# Reading the interface between a minibinder and an alpha/beta hydrolase

The target is an alpha/beta hydrolase family protein from Actinomycetes. The site is made almost entirely of loops, and the binder is a helical miniprotein of 84 residues.

Target sequence: MAGELTRWAGTGESSPGARRVLVLPGAGYNASMPGLALPMRALTLDGWDVWHAQWSLSGGSREDARGVVEGVLSQWDTGQSGPPDLVVGKSIGTMGAGWVADHGIPAVWTTPLLTDEGCVRDLARATAPALLVAGTEDAAWDDAAVARIEAPAHRIEGADHGWHTGDWRRELEVLRELTEAVAGFAAELR

Starting binder: MLKIEVPEKYKQAVFAVIIKLSEMGVYGPLKRAIEASGKTDMTLDEFAEFAIEALAENGGGRYSYEQARAIVQEVIDRYLRAQQ

Co-folded model of the target and the binder:
């Protein structure tokens, strides 16, 4: 398993001094899939310098995956001046929550792994603004965990962990709602 | 969200299959099939058969029954192997 940081293809449009967002994808839900690509596109159009992780986590344990996530975050620490201004994480990307909390970074956590105690503990100790976004059918959601985290939650009716509902018209609206939630959170940052 | 009971030692494997099928777009069909069956408790094998059928019948024709079985079983086997 290995991971790397990539500046997203739209970076030629960012201004000097643009705020930077780091996107942490899922294990099988990569940055090119709609639930990440659309928010990333929206942020690019809103002037953000977008970076994302790319990794291969197949065949490994959750502990192995955590190590890869942490390795990519270490690459940011050594390769960039200061932390990103925003993190957007999906699913296994929630394993970045400890690093995010340590650096005081605002974050949007999409389909967060609320069934993983380590992730919940790190989400709960964060003090920077955060938003949790998940579908009402997402198996990784846990109401008791949300109560411990105390961050706002945006629930998207009918969507599961893959942002699917089984109705393509509704799935377009799910992706719109998700994209608006991410872009709106980012727009409110000072 | 699907509510079923399986033996404790298999709950994580079942969760892993649900996540996999969600990413593949077939969680909805799986949920409906289990609900239509009326079962609320099941063995790992019973759950796996529901998942295999959901993937084979609702994966857009991309997977034969044999391929769906291989996908679902690989997820289960990898998880169970990691517990040993």
């Amino acid at each position: 398993m290995a991971g790397e940081l990539t500046r997203w293809a739209g970076t030629g449009e960012s201004s000097p001094g643009a705020r930077r967002v780091l996107v942490l994808p899922g294990a099988g839900y990569n940055a090119s899939m709609p639930g990440l690509a659309l928010p990333m596109r929206a942020l690019t159009l809103d002037g953000w310098d977008v970076w994302h992780a790319q990794w291969s986590l197949s065949g490994g344990s959750r502990e192995d995956a955590r190590g890869v996530v942490e390795g990519v975050l270490s690459q940011w620490d050594t390769g960039q001046s200061g932390p990103p201004d925003l993190v957007v994480g999906k699913s296994i990307g929630t394993m970045g929550a400890g690093w995010v909390a340590d650096h005081g970074i605002p974050a949007v956590w999409t389909t967060p792994l609320l069934t993983d105690e380590g992730c919940v503990r790190d989400l709960a100790r964060a003090t920077a603004p955060a938003l949790l976004v998940a579908g009402t059918e997402d198996a990784a959601w846990d109401d008791a965990a949300v109560a411990r985290i105390e961050a706002p939650a945006h629930r998207i009716e009918g969507a599961d962990h893959g942002w699917h509902t089984g109705d393509w018209r509704r799935e377009l609206e799910v992706l719109r709602e998700l994209t608006e939630a991410v872009a709106g959170f980012a727009a409110e940052l000072r | 969200m699907l509510k079923i009971e399986v033996p404790e030692k298999y709950k994580q494997a079942v969760f892993a299959v649900i996540i996999k099928l969600s990413e593949m777009g077939v969680y909805g069909p799986l949920k409906r099939a289990i609900e239509a069956s009326g079962k609320t408790d099941m063995t790992l094998d019973e759950f796996a058969e529901f998942a295999i059928e959901a993937l084979a019948e609702n994966g857009g024709g991309r997977y034969s029954y044999e391929q769906a079985r291989a996908i679902v079983q690989e997820v289960i086997d990898r998880y169970l192997r990691a517990q040993q």

At the start, binder helices 1 and 2 meet an acidic region around target E137 and D160, while helix 4 reaches target G59. All complexes here are computed models, so the binding outcomes are predictions too, not measurements.

## 1. S22K and Y27L

Binder S22, in helix 1, lies against target D160 and H161, and its backbone hydrogen-bonds to H164. Binder Y27, in helix 2, also touches target D160. Predicted binding after S22K and Y27L is much weaker, so the start remains the running best.

The mutant has no reliable docked position. Lysine may crowd the site, or leucine may replace the ring poorly, but the pair cannot separate these effects.

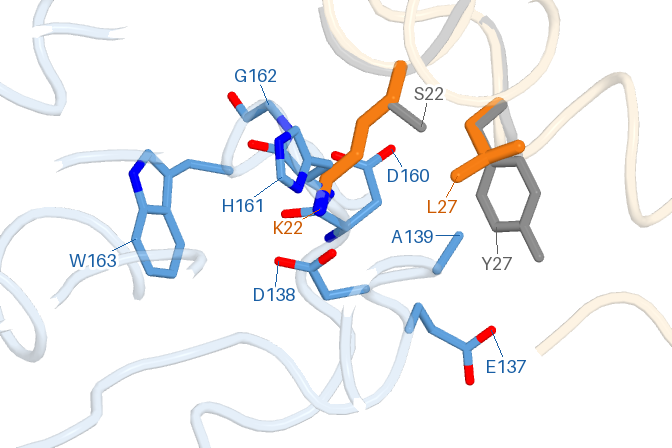
S22K and Y27L, overlaid on the earlier pose near target D160 and H161, with old side chains gray, new ones orange and target residues blue. Each close-up shows one of several predicted models, with close polar atoms joined by dashes; the text follows the consensus of the predictions, so the two can differ.

## 2. Y27H

This time only the tyrosine against target D160 changes. Y27H is predicted to leave the binder holding the target far less tightly, and it is dropped.

No convincing complex emerges. Histidine is aromatic but smaller, so a ring alone is apparently not enough.

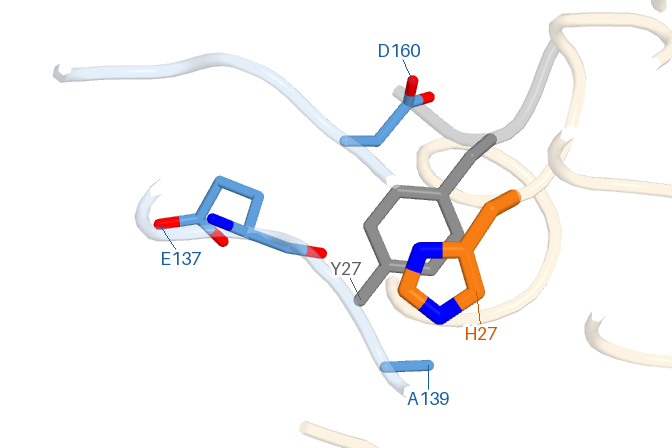
Y27H with target E137, A139 and D160.

## 3. R78N and Y79E

In binder helix 4, R78 touches target G59, while Y79 has no consistent partner. Together, R78N and Y79E greatly boost predicted affinity, and this mutant becomes the running best.

N78 contacts target G59 and G60, and E79 meets target S61 and hydrogen-bonds to the R62 backbone. Binder F15 loses target A139. Removing a positive charge and adding a negative one plausibly suits the neighborhood of R62, though neither change can take sole credit.

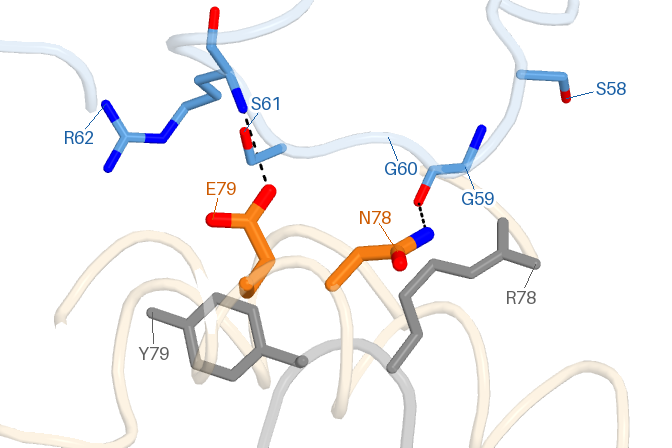
R78N and Y79E beside target residues S58 through R62.

## 4. G28V

Binder G28, in helix 2, makes no lasting contact with the target. G28V versus the running best in predicted binding: advantage to the mutant, so the change is carried forward.

V28 rests on target T165 and G166. Binder F15 regains target A139, while binder N78 loses target G59. Valine probably helps by covering loop surface that glycine cannot reach.

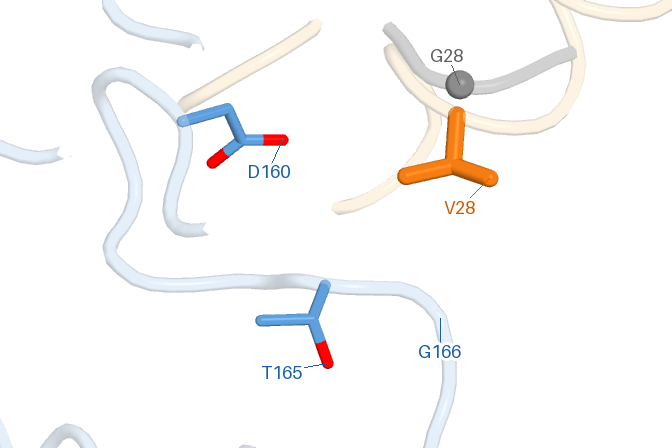
G28V with target D160, T165 and G166.

## 5. S22E

In the running best, binder S22 touches target H161 and keeps its backbone hydrogen bond to H164. Scoring of S22E places its predicted binding far below the running best, so serine stays.

The binder no longer docks convincingly. Glutamate may be too long for this spot, and nearby target D160 could repel it.

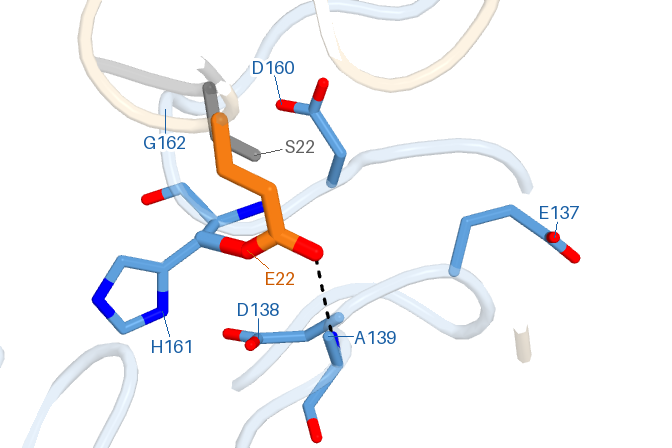
S22E near target D160, H161 and G162.

## 6. Y27E

This change puts an acid in place of the binder ring that lies on target D160. In silico, Y27E should lower affinity sharply, and it is not kept.

There is no trustworthy pose to inspect. Charge repulsion is plausible, but histidine also fares badly, so losing tyrosine's broad packing surface may be the common cause.

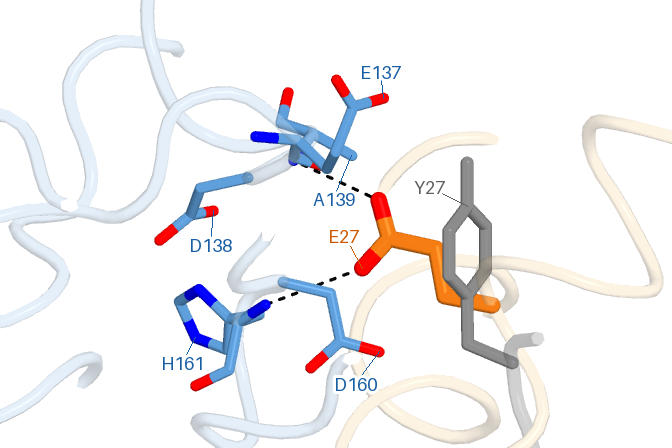
Y27E near target E137, D138 and D160.

## 7. E8P and Q84R

Neither binder E8, in helix 1, nor Q84, at the C-terminus, has a regular target contact. Predicted binding after E8P and Q84R is about the same, and the running best stands.

The new residues also stay clear of the target. Elsewhere, binder N78 regains target G59, and binder E79 loses the salt bridge it makes to target R62 in the running best.

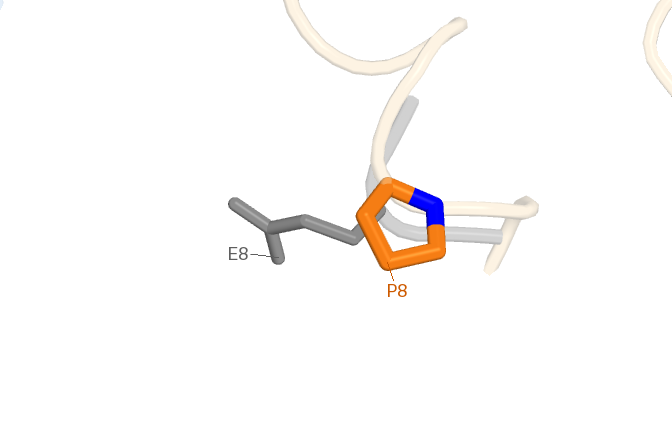
E8P, with no target residue close enough to draw.

## 8. A82K

Binder A82, in helix 4, only grazes target S61. A82K probably leaves the binder attached less tightly, according to the prediction, so alanine stays.

K82 makes fuller contact with S61, and binder S22 picks up target D160. However, binder E79 loses its salt bridge to target R62, and binder E23 loses both its hydrogen bond to target G28 and its contact with Y29. The added positive charge may compete with R62 for E79.

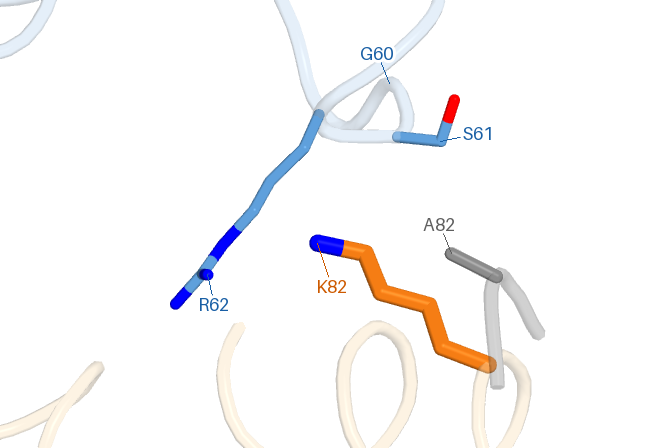
A82K beside target G60, S61 and R62.

## 9. E23I and G25S

Binder E23, in helix 1, lies against target G28 and Y29 and hydrogen-bonds to the G28 backbone. Binder G25, in the following loop, just brushes target H164. E23I with G25S severely compromises predicted affinity, and neither is kept.

The model finds no dependable binding mode. Isoleucine cannot make glutamate's hydrogen bond, and serine may strain a turn suited to glycine. Either or both could be responsible.

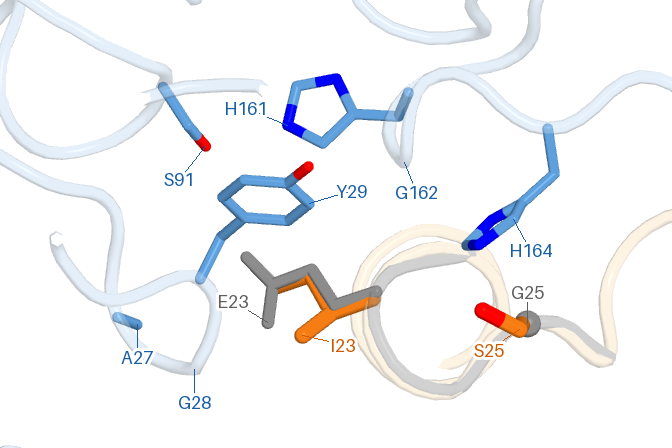
E23I and G25S, overlaid on the earlier pose near target G28, Y29 and H164.

## 10. L2F

Binder L2 sits in the N-terminal loop without a stable target contact. Comparing L2F with the running best gives the predicted advantage to the running best.

F2 does not engage the target either, yet binder E23 loses target Y29 and binder V28 loses target G166. The contacts do not explain how position 2 causes these shifts.

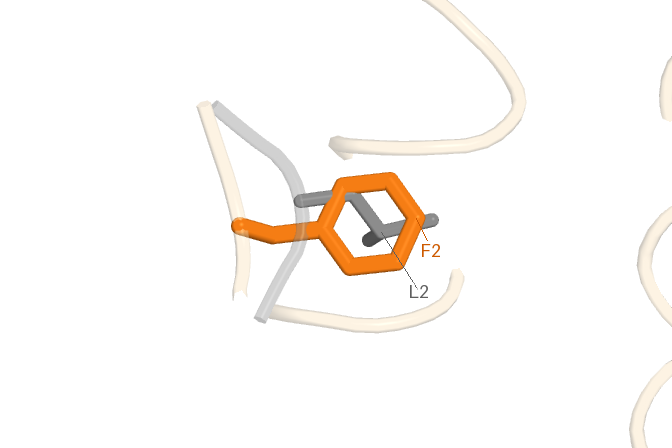
L2F, with no target residue near enough to show.

## 11. S22L

Here a hydrophobic side chain replaces the binder serine next to target H161 and H164. Scoring puts S22L far below the running best in predicted binding, and it is discarded.

Again, the docking is unreliable. Lysine (in a pair), glutamate and leucine differ in charge but are all larger than serine, which suggests that space is the limit.

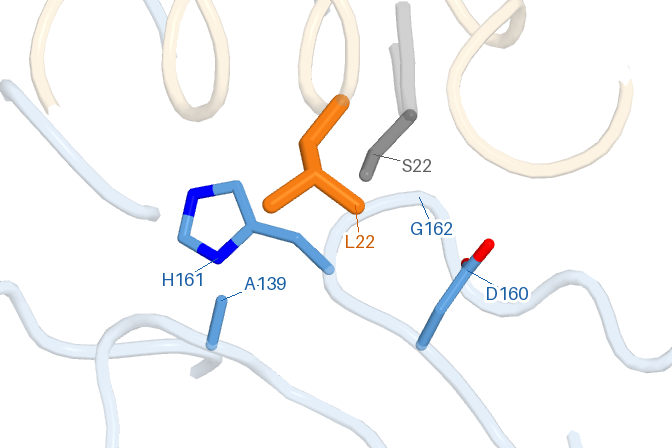
S22L with target D160, H161 and G162.

## 12. F15M and I18E

In helix 1, binder F15 contacts target R62, T115, A139 and A140, while binder I18 only skims A139. In silico, F15M with I18E should lower affinity substantially, so the running best is unchanged.

M15 retains only T115, and E18 presses against A139. Binder M1 loses target A139, and binder E23 loses its packing with target G28 and Y29. Reduced packing at position 15 could be to blame, as could an acid beside the target's E137 and D138 loop.

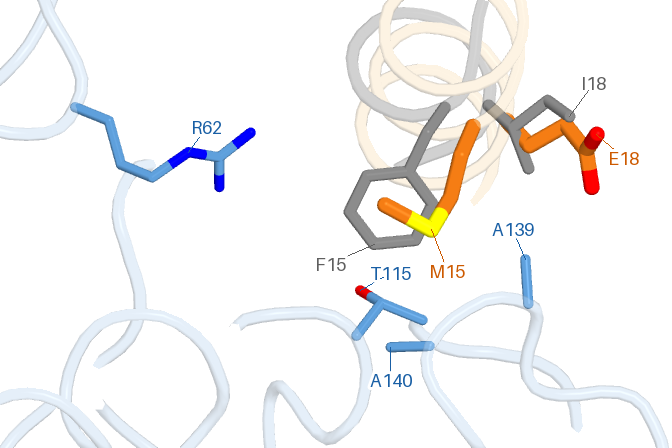
F15M and I18E with target R62, T115, A139 and A140.

## 13. F15I

The binder phenylalanine touching target R62, T115, A139 and A140 now changes alone. Predicted binding after F15I is stronger, making this mutant the running best.

I15 keeps just T115 and A139, but binder I18 now settles on target A139 and binder I19 on target A140. A compact, branched hydrophobe may let its helix neighbors sit closer.

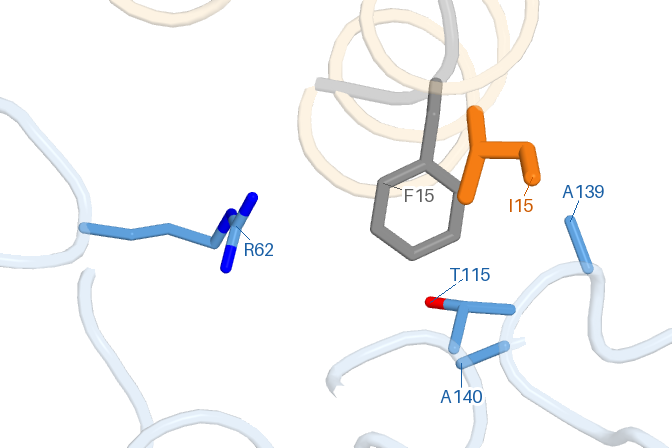
F15I with target R62, T115, A139 and A140.

## 14. M1R

Binder M1 lies along target E137, D138 and A139, with its backbone hydrogen-bonded to E137. M1R is expected to leave the binder holding on about as tightly, and it is not adopted.

R1 keeps both E137 interactions and trades the other packing for hydrogen bonds to the backbones of target D138 and W141. Binder Y27 gains a hydrogen bond to target E137. The new bonds may merely offset the lost packing and the cost of shedding water.

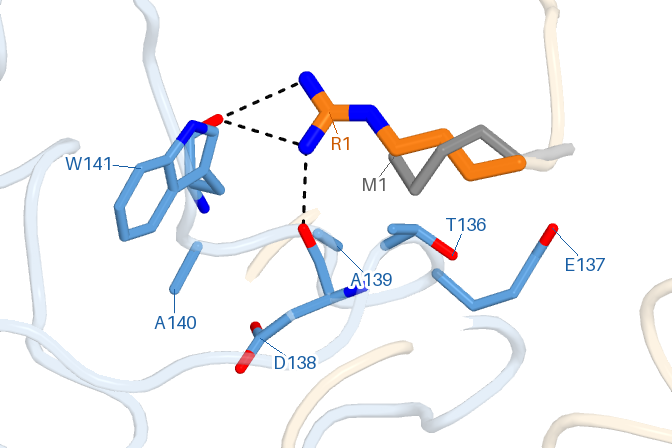
M1R beside target E137, D138 and W141.

## 15. K9D

Binder K9, in helix 1, has no persistent target contact. Scoring of K9D places its predicted binding roughly level with the running best, which is retained.

D9 finds no partner either, which probably explains why reversing the charge matters so little.

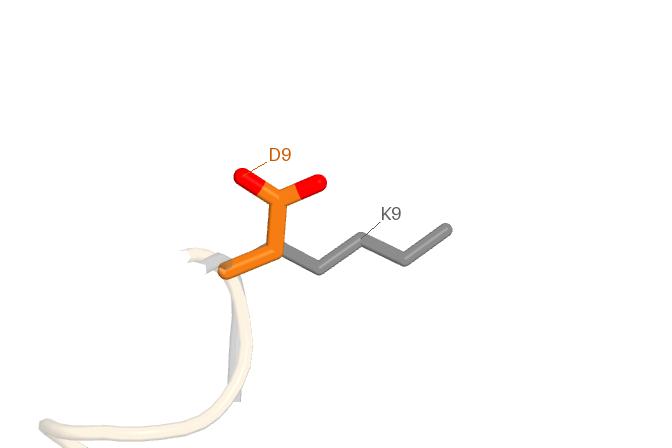
K9D, with no target residue within drawing range.

## The best design and what the target wants

The overall best carries F15I, G28V, R78N and Y79E. It is predicted to bind far better than the start, with a confidently modeled interface.

Final binder: MLKIEVPEKYKQAVIAVIIKLSEMGVYVPLKRAIEASGKTDMTLDEFAEFAIEALAENGGGRYSYEQARAIVQEVIDNELRAQQ

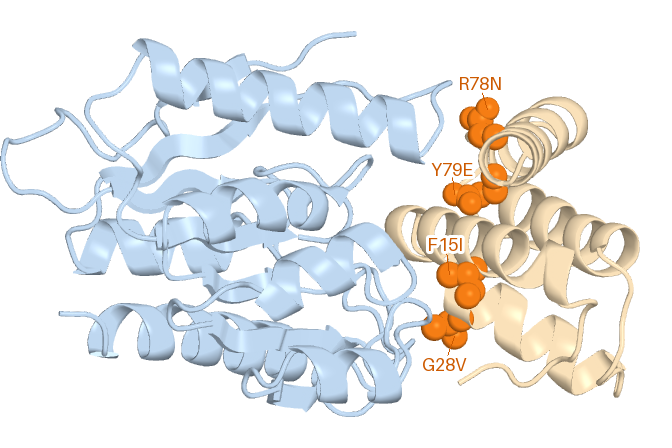
The whole final complex, with the target pale blue, the binder pale orange and the side chains that differ from the start as orange spheres.

In binder helix 1, the predictions favor compact hydrophobes, with I15, I18 and I19 together covering target T115, A139, A140 and H161. Binder position 22 does best as a small serine against target H161. Binder Q12 and E23 add hydrogen bonds to the backbones of target T115 and G28, although neither is tested alone.

In helix 2, the models prefer tyrosine at 27 against target D160 and valine at 28 against target T165 and G166. Binder K31, never varied, forms a salt bridge with target E137, which also hydrogen-bonds to the backbone of binder position 1 with either methionine or arginine there. In helix 4, the favored pair is N78 against target G60 and S61, with acidic E79 bridging to target R62.

The predictions argue against bulk at binder position 22, replacing Y27, lysine at 82 and phenylalanine at 2, as well as the pairs E23I with G25S and F15M with I18E. The changes tried at 8, 9 and 84, away from the interface, make little predicted difference.